# A Nanobody Against a Helix-Turn-Helix Regulator

A tyrosine on a helix, among nonpolar side chains and with lysines nearby, is the landmark of this binding site. The target is a helix-turn-helix transcriptional regulator from Arthrobacter, possibly just one domain of it. Every structure and outcome here comes from a structural model, so the effects are plausible but untested predictions.

Target sequence: MNENETPQKPAAVKVLTRSEVASILGIAPKTLANWHSTGIGPPAMRLHGLVRYDEADFIAWYKACKAAS

Starting nanobody: QVQLVEYGGGSVQAGGYLRLSCVASGSTSSINIMGWYRQAPGKERELVASIFKLLSPYYADSVKGRFTISRDNAKNTVYLQMNSLKPEDTAVYYCAAFDAAGGPRFYWGQGTQVTVSS

Predicted complex (target, then binder):
Amino acid sequence: MNENETPQKPAAVKVLTRSEVASILGIAPKTLANWHSTGIGPPAMRLHGLVRYDEADFIAWYKACKAAS
Amino acid sequence: QVQLVEYGGGSVQAGGYLRLSCVASGSTSSINIMGWYRQAPGKERELVASIFKLLSPYYADSVKGRFTISRDNAKNTVYLQMNSLKPEDTAVYYCAAFDAAGGPRFYWGQGTQVTVSS
């Protein structure tokens, strides 16, 4: 849980956990972690040591996967 | 392998409505993301709407408030309700399924023509 800092945009509304992204994609969380380490999955960030995924970045990655069609 | 077949395309006057459906068959148990894309002549195929597990549906800005994507998992079918149609909605509409299980990959239908006359 991020600390309650000075007024900023609420990042928590737009962030997803590894479990949530894995569930959206229909893969195991370990598979998603392996994708991150090999550079093929949605971009991830760390918030206080926890892996998180920005929803807008996830959507952009998903749209970019279409280009390989 | 996943196969997708689109239904419901046709010609309609501006201001009208159409409902597209896409029936998925084959190995569909790992397919959690489906969507609709469209391609007008001379343009790139663009995302219209996607339906996700755990997220609200995504809509392109040009269709927000007019189009609605929905899914019937029991029938392996995704729908696109298109209201208040405009001539710029004229395109071939493709159903898409995104399969992440073996690496990110899209499956595509053959497309259905939607023509909106002024």

Numbering runs sequentially along each chain, without an antibody scheme. The landmark is the target's Tyr62, touched at the start by the binder's Ile33, Ser50, Phe52, Phe98 and Phe106. All mutations are in the binder, and each trial builds on the best design so far.

## Around the target's Tyr62

What happens when S30E, Y58H and F106Y come together? Ser30 grazes the target's Leu25 and Gly26, Tyr58 rests on its Ile59 and hydrogen-bonds to Lys63, and Phe106 lies against its Tyr62, Cys65 and Lys66.

Predicted binding is essentially unchanged, and the starting design stays. Glu30 makes no lasting contact and His58 keeps only Ile59, while Tyr106 adds hydrogen bonds to the target's Tyr62 backbone and Ser69. Gains and losses may cancel.

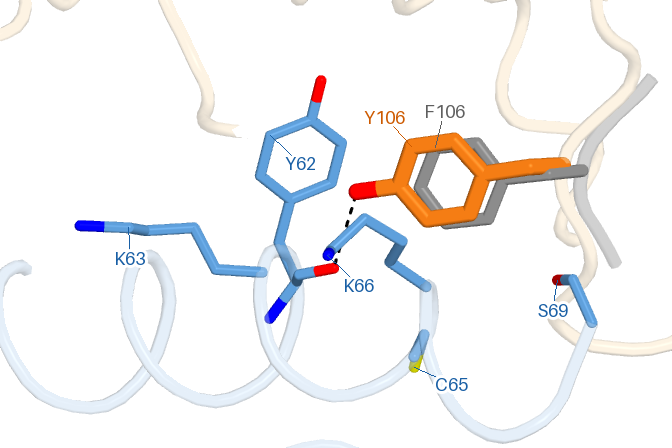
F106Y beside target Tyr62, Cys65, Lys66 and Ser69, with the old side chain gray, the new one orange and the target blue. The close-ups each come from a single predicted structure, whose polar contacts are dashed; the text counts only contacts that most of the models share.

How do F52I and K53P fare in CDR2? Phe52 sits against the target's Phe58, Ile59 and Tyr62, while Lys53 only brushes its Ser23 and Ile24.

The calculation favors the pair, and both are carried forward. Ile52 makes only light contact, but Pro53 settles on the target's Ile24, and the backbone of binder Leu54 gains a hydrogen bond to target Lys14. Proline may steady the loop, though neither mutation is tested alone.

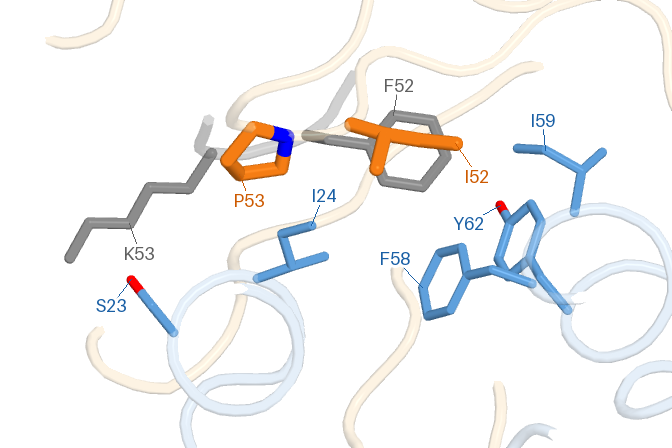
F52I and K53P with target Ile24, Phe58, Ile59 and Tyr62.

What about L54I with F98T? Besides its backbone bond, Leu54 touches the target's Glu20 and Ile24, while Phe98 nestles among its Leu25, Trp61, Tyr62 and Cys65.

Predicted binding is much weaker, with no reliable placement of the nanobody. Small, polar threonine probably cannot fill the ring's space, though Ile54 may contribute.

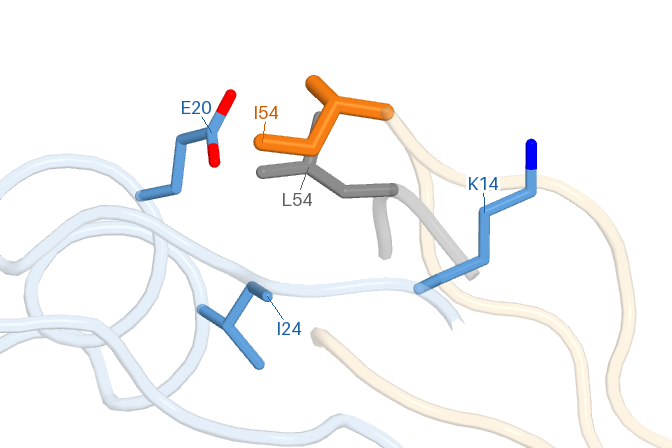
L54I near target Lys14, Glu20 and Ile24.

Suppose P53T, L54F and F106Y are combined? Pro53 and Leu54 share the target's Ile24, and Phe106 now reaches its Ser69 as well as Tyr62, Cys65 and Lys66.

The set is strongly disfavored by the calculation, leaving the complex uncertain. Since Tyr106 was tolerated earlier, suspicion falls on the CDR2 mutations.

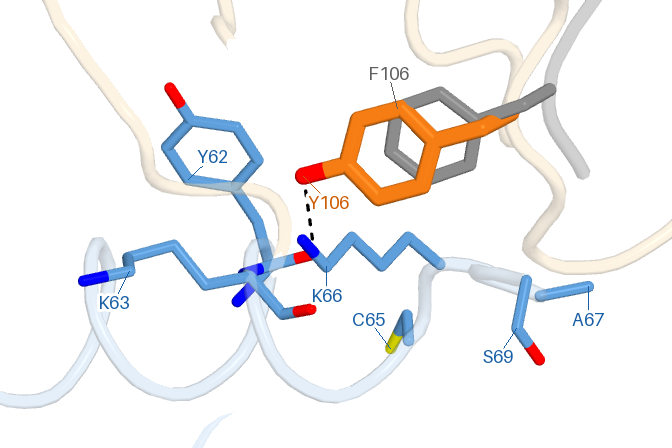
F106Y with target Tyr62, Cys65, Lys66 and Ser69.

## CDR3 and its neighbors

What does F106S do alone? It replaces the ring lying across the target's Tyr62, Cys65, Lys66 and Ser69.

Predicted binding becomes far weaker, and no convincing arrangement emerges. Serine has a hydroxyl, as tyrosine does, so the missing ring is the likely cause.

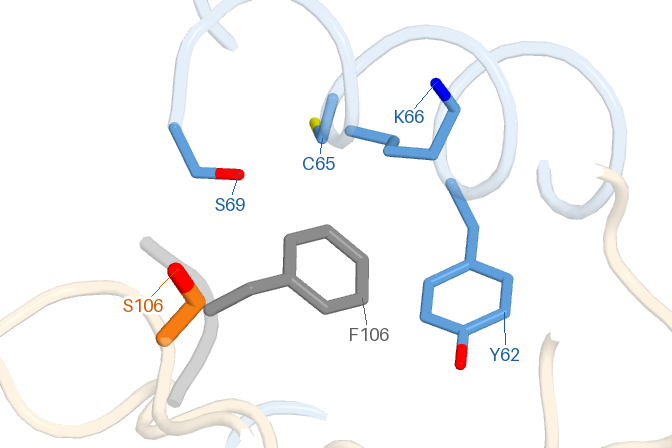
F106S beside target Tyr62, Cys65, Lys66 and Ser69.

And P104L, two residues away? Pro104 touches the target's Trp35, Trp61 and Cys65.

This mutation is favored by the calculation and joins the best design so far. Leu104 keeps both tryptophans but lets go of Cys65. The contacts alone do not explain the gain; a longer, flexible side chain may fit the flat rings better.

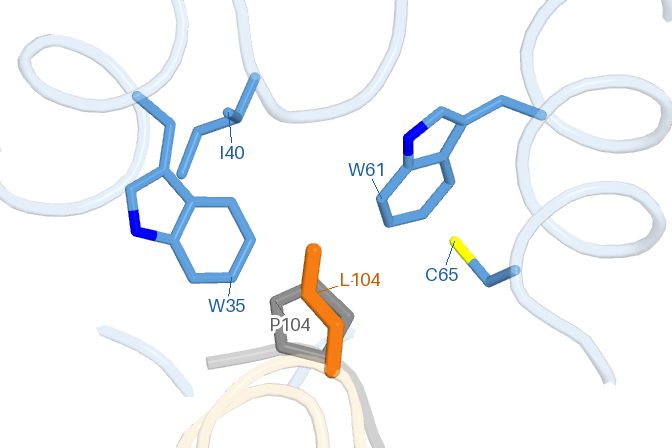
P104L among target Trp35, Ile40, Trp61 and Cys65.

Where do S50R, P53W and F106Q lead? Ser50 touches and hydrogen-bonds to the target's Tyr62, Pro53 meets its Ile24, and Phe106 covers its Tyr62, Cys65 and Lys66.

The calculation heavily disfavors them and cannot settle on a complex. Two bulky replacements may crowd the interface, while glutamine removes a useful ring.

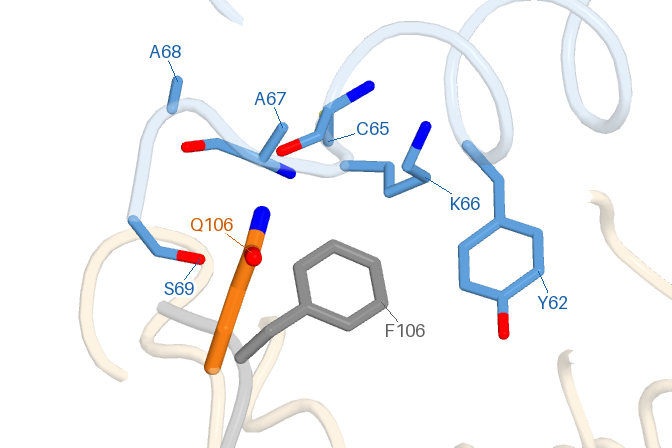
F106Q near target Tyr62, Cys65 and Lys66.

What if the mutations are I52V, L54I and F106M? Ile52 skims the target's Ile24, Phe58 and Ile59, Leu54 meets its Lys14, Glu20 and Ile24, and Phe106 covers its Tyr62, Cys65 and Lys66.

Predicted binding is far weaker, with the nanobody's position in doubt. All three replacements are nonpolar, so shape probably matters as well as greasiness.

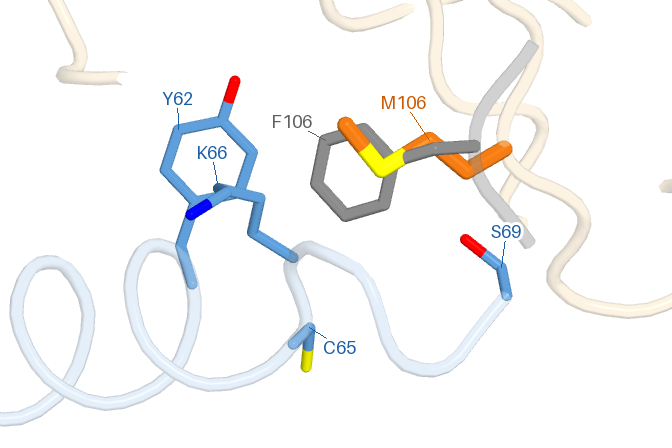
F106M with target Tyr62, Cys65, Lys66 and Ser69.

## Along the target's Ile24 and Leu25

How does L54F behave by itself? Leu54 lies on the target's Glu20 and Ile24, its backbone bonded to Lys14.

It is disfavored by the calculation. Phe54 touches the target's Ser23 instead, while binder Pro53 loses Ile24 and binder Leu55 loses Lys14. In this version of the loop, the ring seems to draw CDR2 off its nonpolar seat.

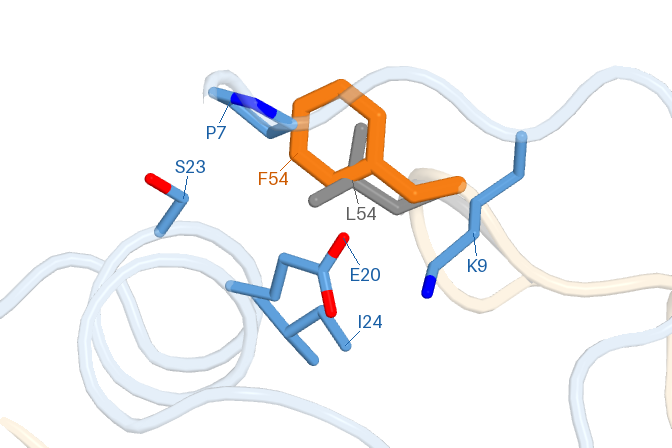
L54F near target Glu20, Ser23 and Ile24.

What of its neighbors, with P53F and L55H? Pro53 rests on the target's Ile24, and Leu55 reaches its Lys14, Leu16, Ile24, Glu55 and Phe58.

Much weaker binding is predicted, without a dependable structure. Histidine may be too polar for Leu55's largely greasy niche, and losing proline may loosen the loop.

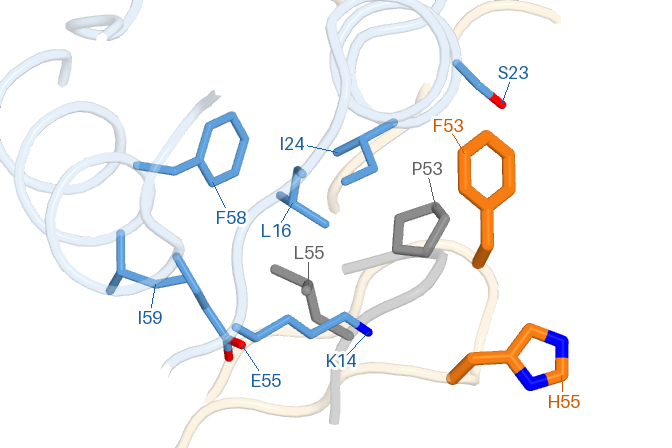
P53F and L55H with target Leu16, Ile24, Glu55 and Phe58.

What difference does one hydroxyl make, in F98Y? Phe98 is surrounded by the target's Leu25, Trp61, Tyr62 and Cys65.

The calculation strongly disfavors it and finds no trustworthy fit. The pocket probably lacks room or a bonding partner for the hydroxyl.

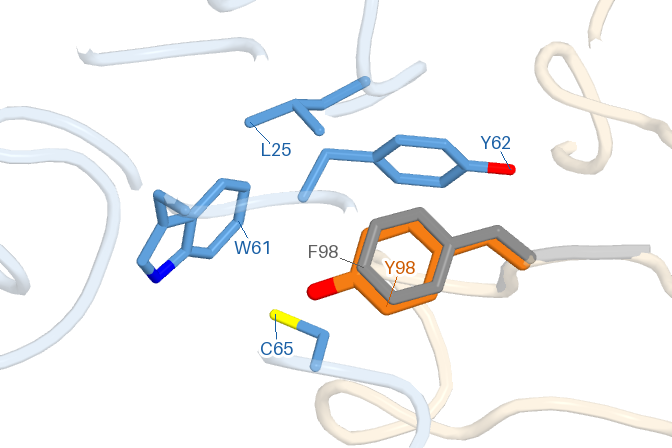
F98Y among target Leu25, Trp61, Tyr62 and Cys65.

How does CDR1 respond to I33P? Ile33 bridges the target's Ile24 and Tyr62.

Predicted binding is far weaker. Pro33 retains only Tyr62, and binder Asn32 loses its hydrogen bond to the target's Ser23 backbone. Proline likely shortens the reach and bends the loop.

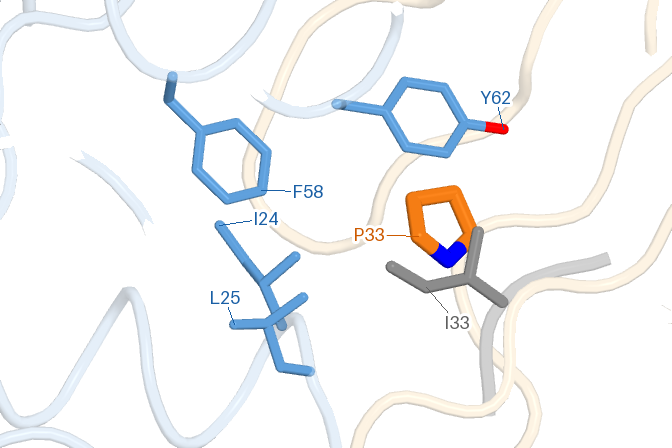
I33P beside target Ile24, Leu25, Phe58 and Tyr62.

What follows from Y58F, A100L and R105L? Tyr58 contacts the target's Ile59 and bonds to its Lys63, Ala100 touches its Leu25 and Trp35, and Arg105 has no consistent partner.

This trial is sharply disfavored by the calculation, with no clear binding mode. His58 also gave up the Lys63 bond without evident harm, so crowding by Leu100 or an indirect effect of Leu105 seems likelier.

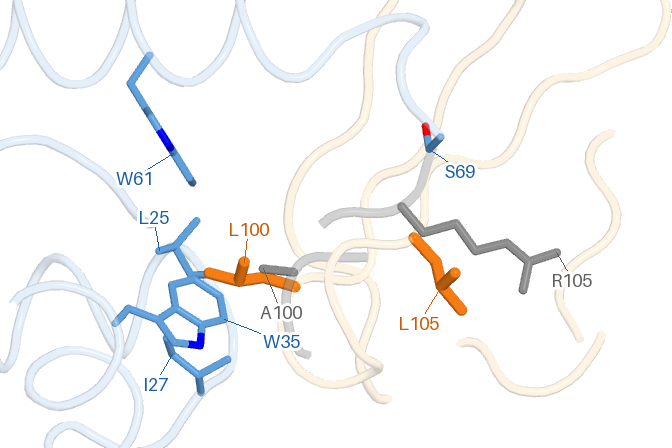
A100L and R105L with target Leu25, Ile27, Trp35 and Trp61.

What about trimming one carbon, with I33V? Ile33 still spans the target's Ile24 and Tyr62.

Predicted binding is again much weaker, and the placement is unreliable. Together with the proline result, this suggests that isoleucine's full reach matters.

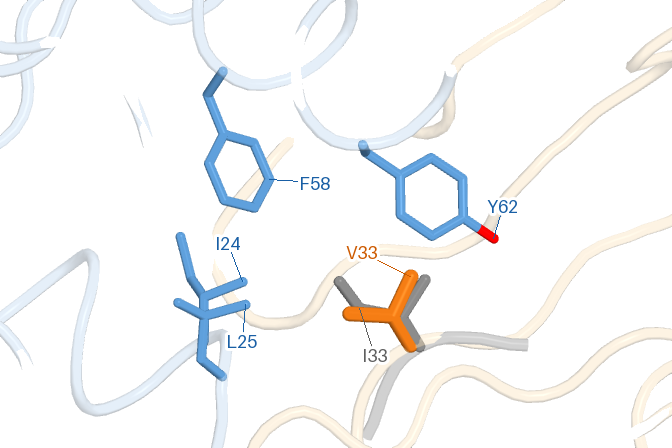
I33V near target Ile24, Leu25, Phe58 and Tyr62.

## Across CDR2 and CDR3

How do L54N and L55F compare with the two leucines? Both touch the target's Lys14 and Ile24, with Leu54 also meeting its Glu20, and Leu55 its Leu16, Glu55 and Phe58.

The calculation disfavors the pair by a wide margin, yielding no credible complex. Asparagine offers less nonpolar surface, and phenylalanine may overfill Leu55's niche.

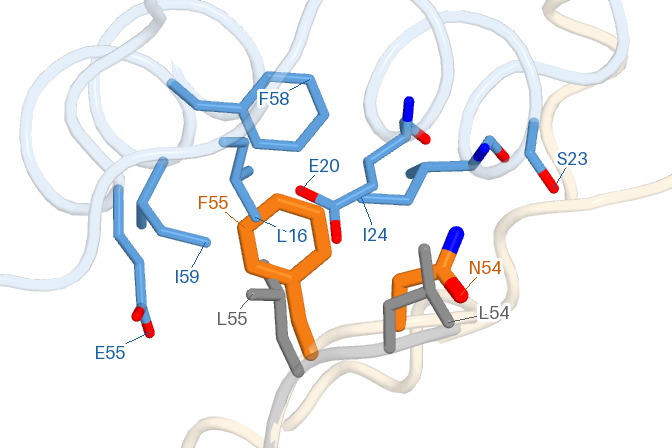
L54N and L55F with target Leu16, Glu20, Ile24 and Phe58.

What comes of P53D with L104Q? Pro53 lies on the target's Ile24, and Leu104 on its Trp35 and Trp61.

Far weaker binding is predicted, and the geometry is unresolved. Both put polar groups against nonpolar surfaces, probably shedding water with little in return.

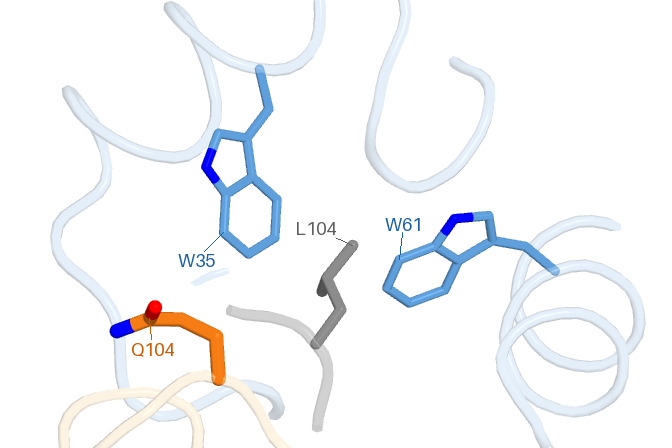
L104Q beside target Trp35 and Trp61.

And F98Y, A100F and F106K together? Phe98 and Phe106 share the target's Tyr62 and Cys65, with Phe106 also on its Lys66, while Ala100 touches its Leu25 and Trp35.

They are strongly disfavored by the calculation, which cannot place the binder with confidence. F98Y alone could account for this, and Lys106 may also repel the target's Lys66.

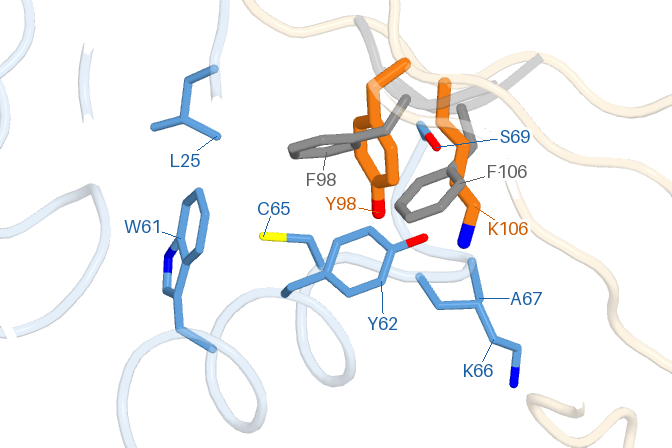
F98Y and F106K with target Leu25, Trp61, Tyr62 and Lys66.

What happens with I52F, L54Y and Y58D? Ile52 grazes the target's Ile24, Phe58 and Ile59, Leu54 meets its Lys14, Glu20 and Ile24, and Tyr58 touches its Ile59 and bonds to Lys63.

Predicted binding is stronger, and all three are kept. The restored Phe52 presses against the target's Ile24, Phe58, Ile59 and Tyr62, Tyr54 rests on its Ile24, and Asp58 forms a salt bridge with its Lys63. Binder residues 54 and 55 both lose Lys14. Fuller packing and charge pairing plausibly outweigh that loss, but no mutation can be credited separately.

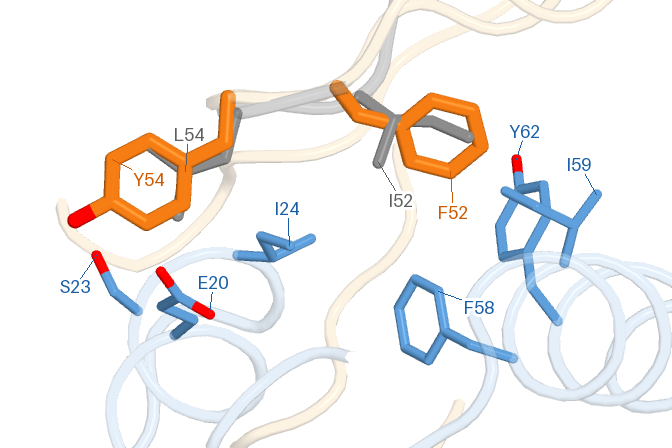
I52F and L54Y with target Ile24, Phe58, Ile59 and Tyr62.

## What the target wants

That design is the best overall, differing from the start by K53P, L54Y, Y58D and P104L. Its predicted binding is much stronger than the starting nanobody's, and its interface is modelled with confidence.

Final nanobody: QVQLVEYGGGSVQAGGYLRLSCVASGSTSSINIMGWYRQAPGKERELVASIFPYLSPDYADSVKGRFTISRDNAKNTVYLQMNSLKPEDTAVYYCAAFDAAGGLRFYWGQGTQVTVSS

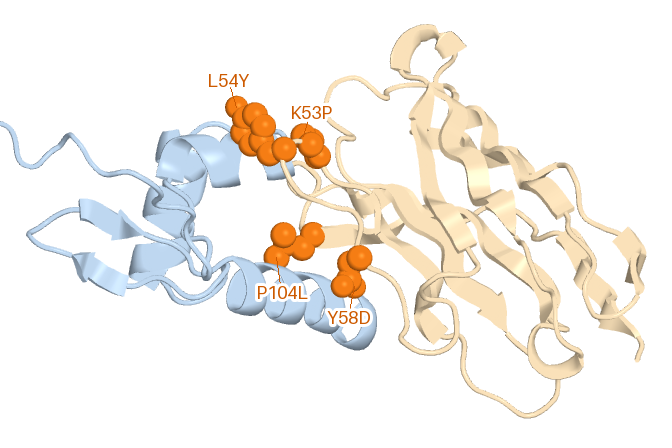
The final complex, with the target pale blue, the binder pale orange and side chains differing from the start as orange spheres.

The predictions favor closely fitted nonpolar side chains around the target's Tyr62: isoleucine at binder position 33, phenylalanine at 98, and an aromatic ring at 106. Leucine at 104 suits the target's Trp35 and Trp61. In CDR2, the favored combination is Phe52, Pro53, Tyr54 and Leu55 over the target's Ile24, with Asp58 facing its Lys63, though the evidence here comes from grouped mutations. Binder Asn32 and Ser50 retain their hydrogen bonds.

The clearest things the predictions advise against are shortening Ile33, adding a hydroxyl to Phe98 and replacing the ring at 106 with a small polar group. Phe54 is also disfavored in the loop where it is tested alone. Less certainly, they discourage enlarging Ala100 or putting polar side chains at binder positions 53, 55 and 104.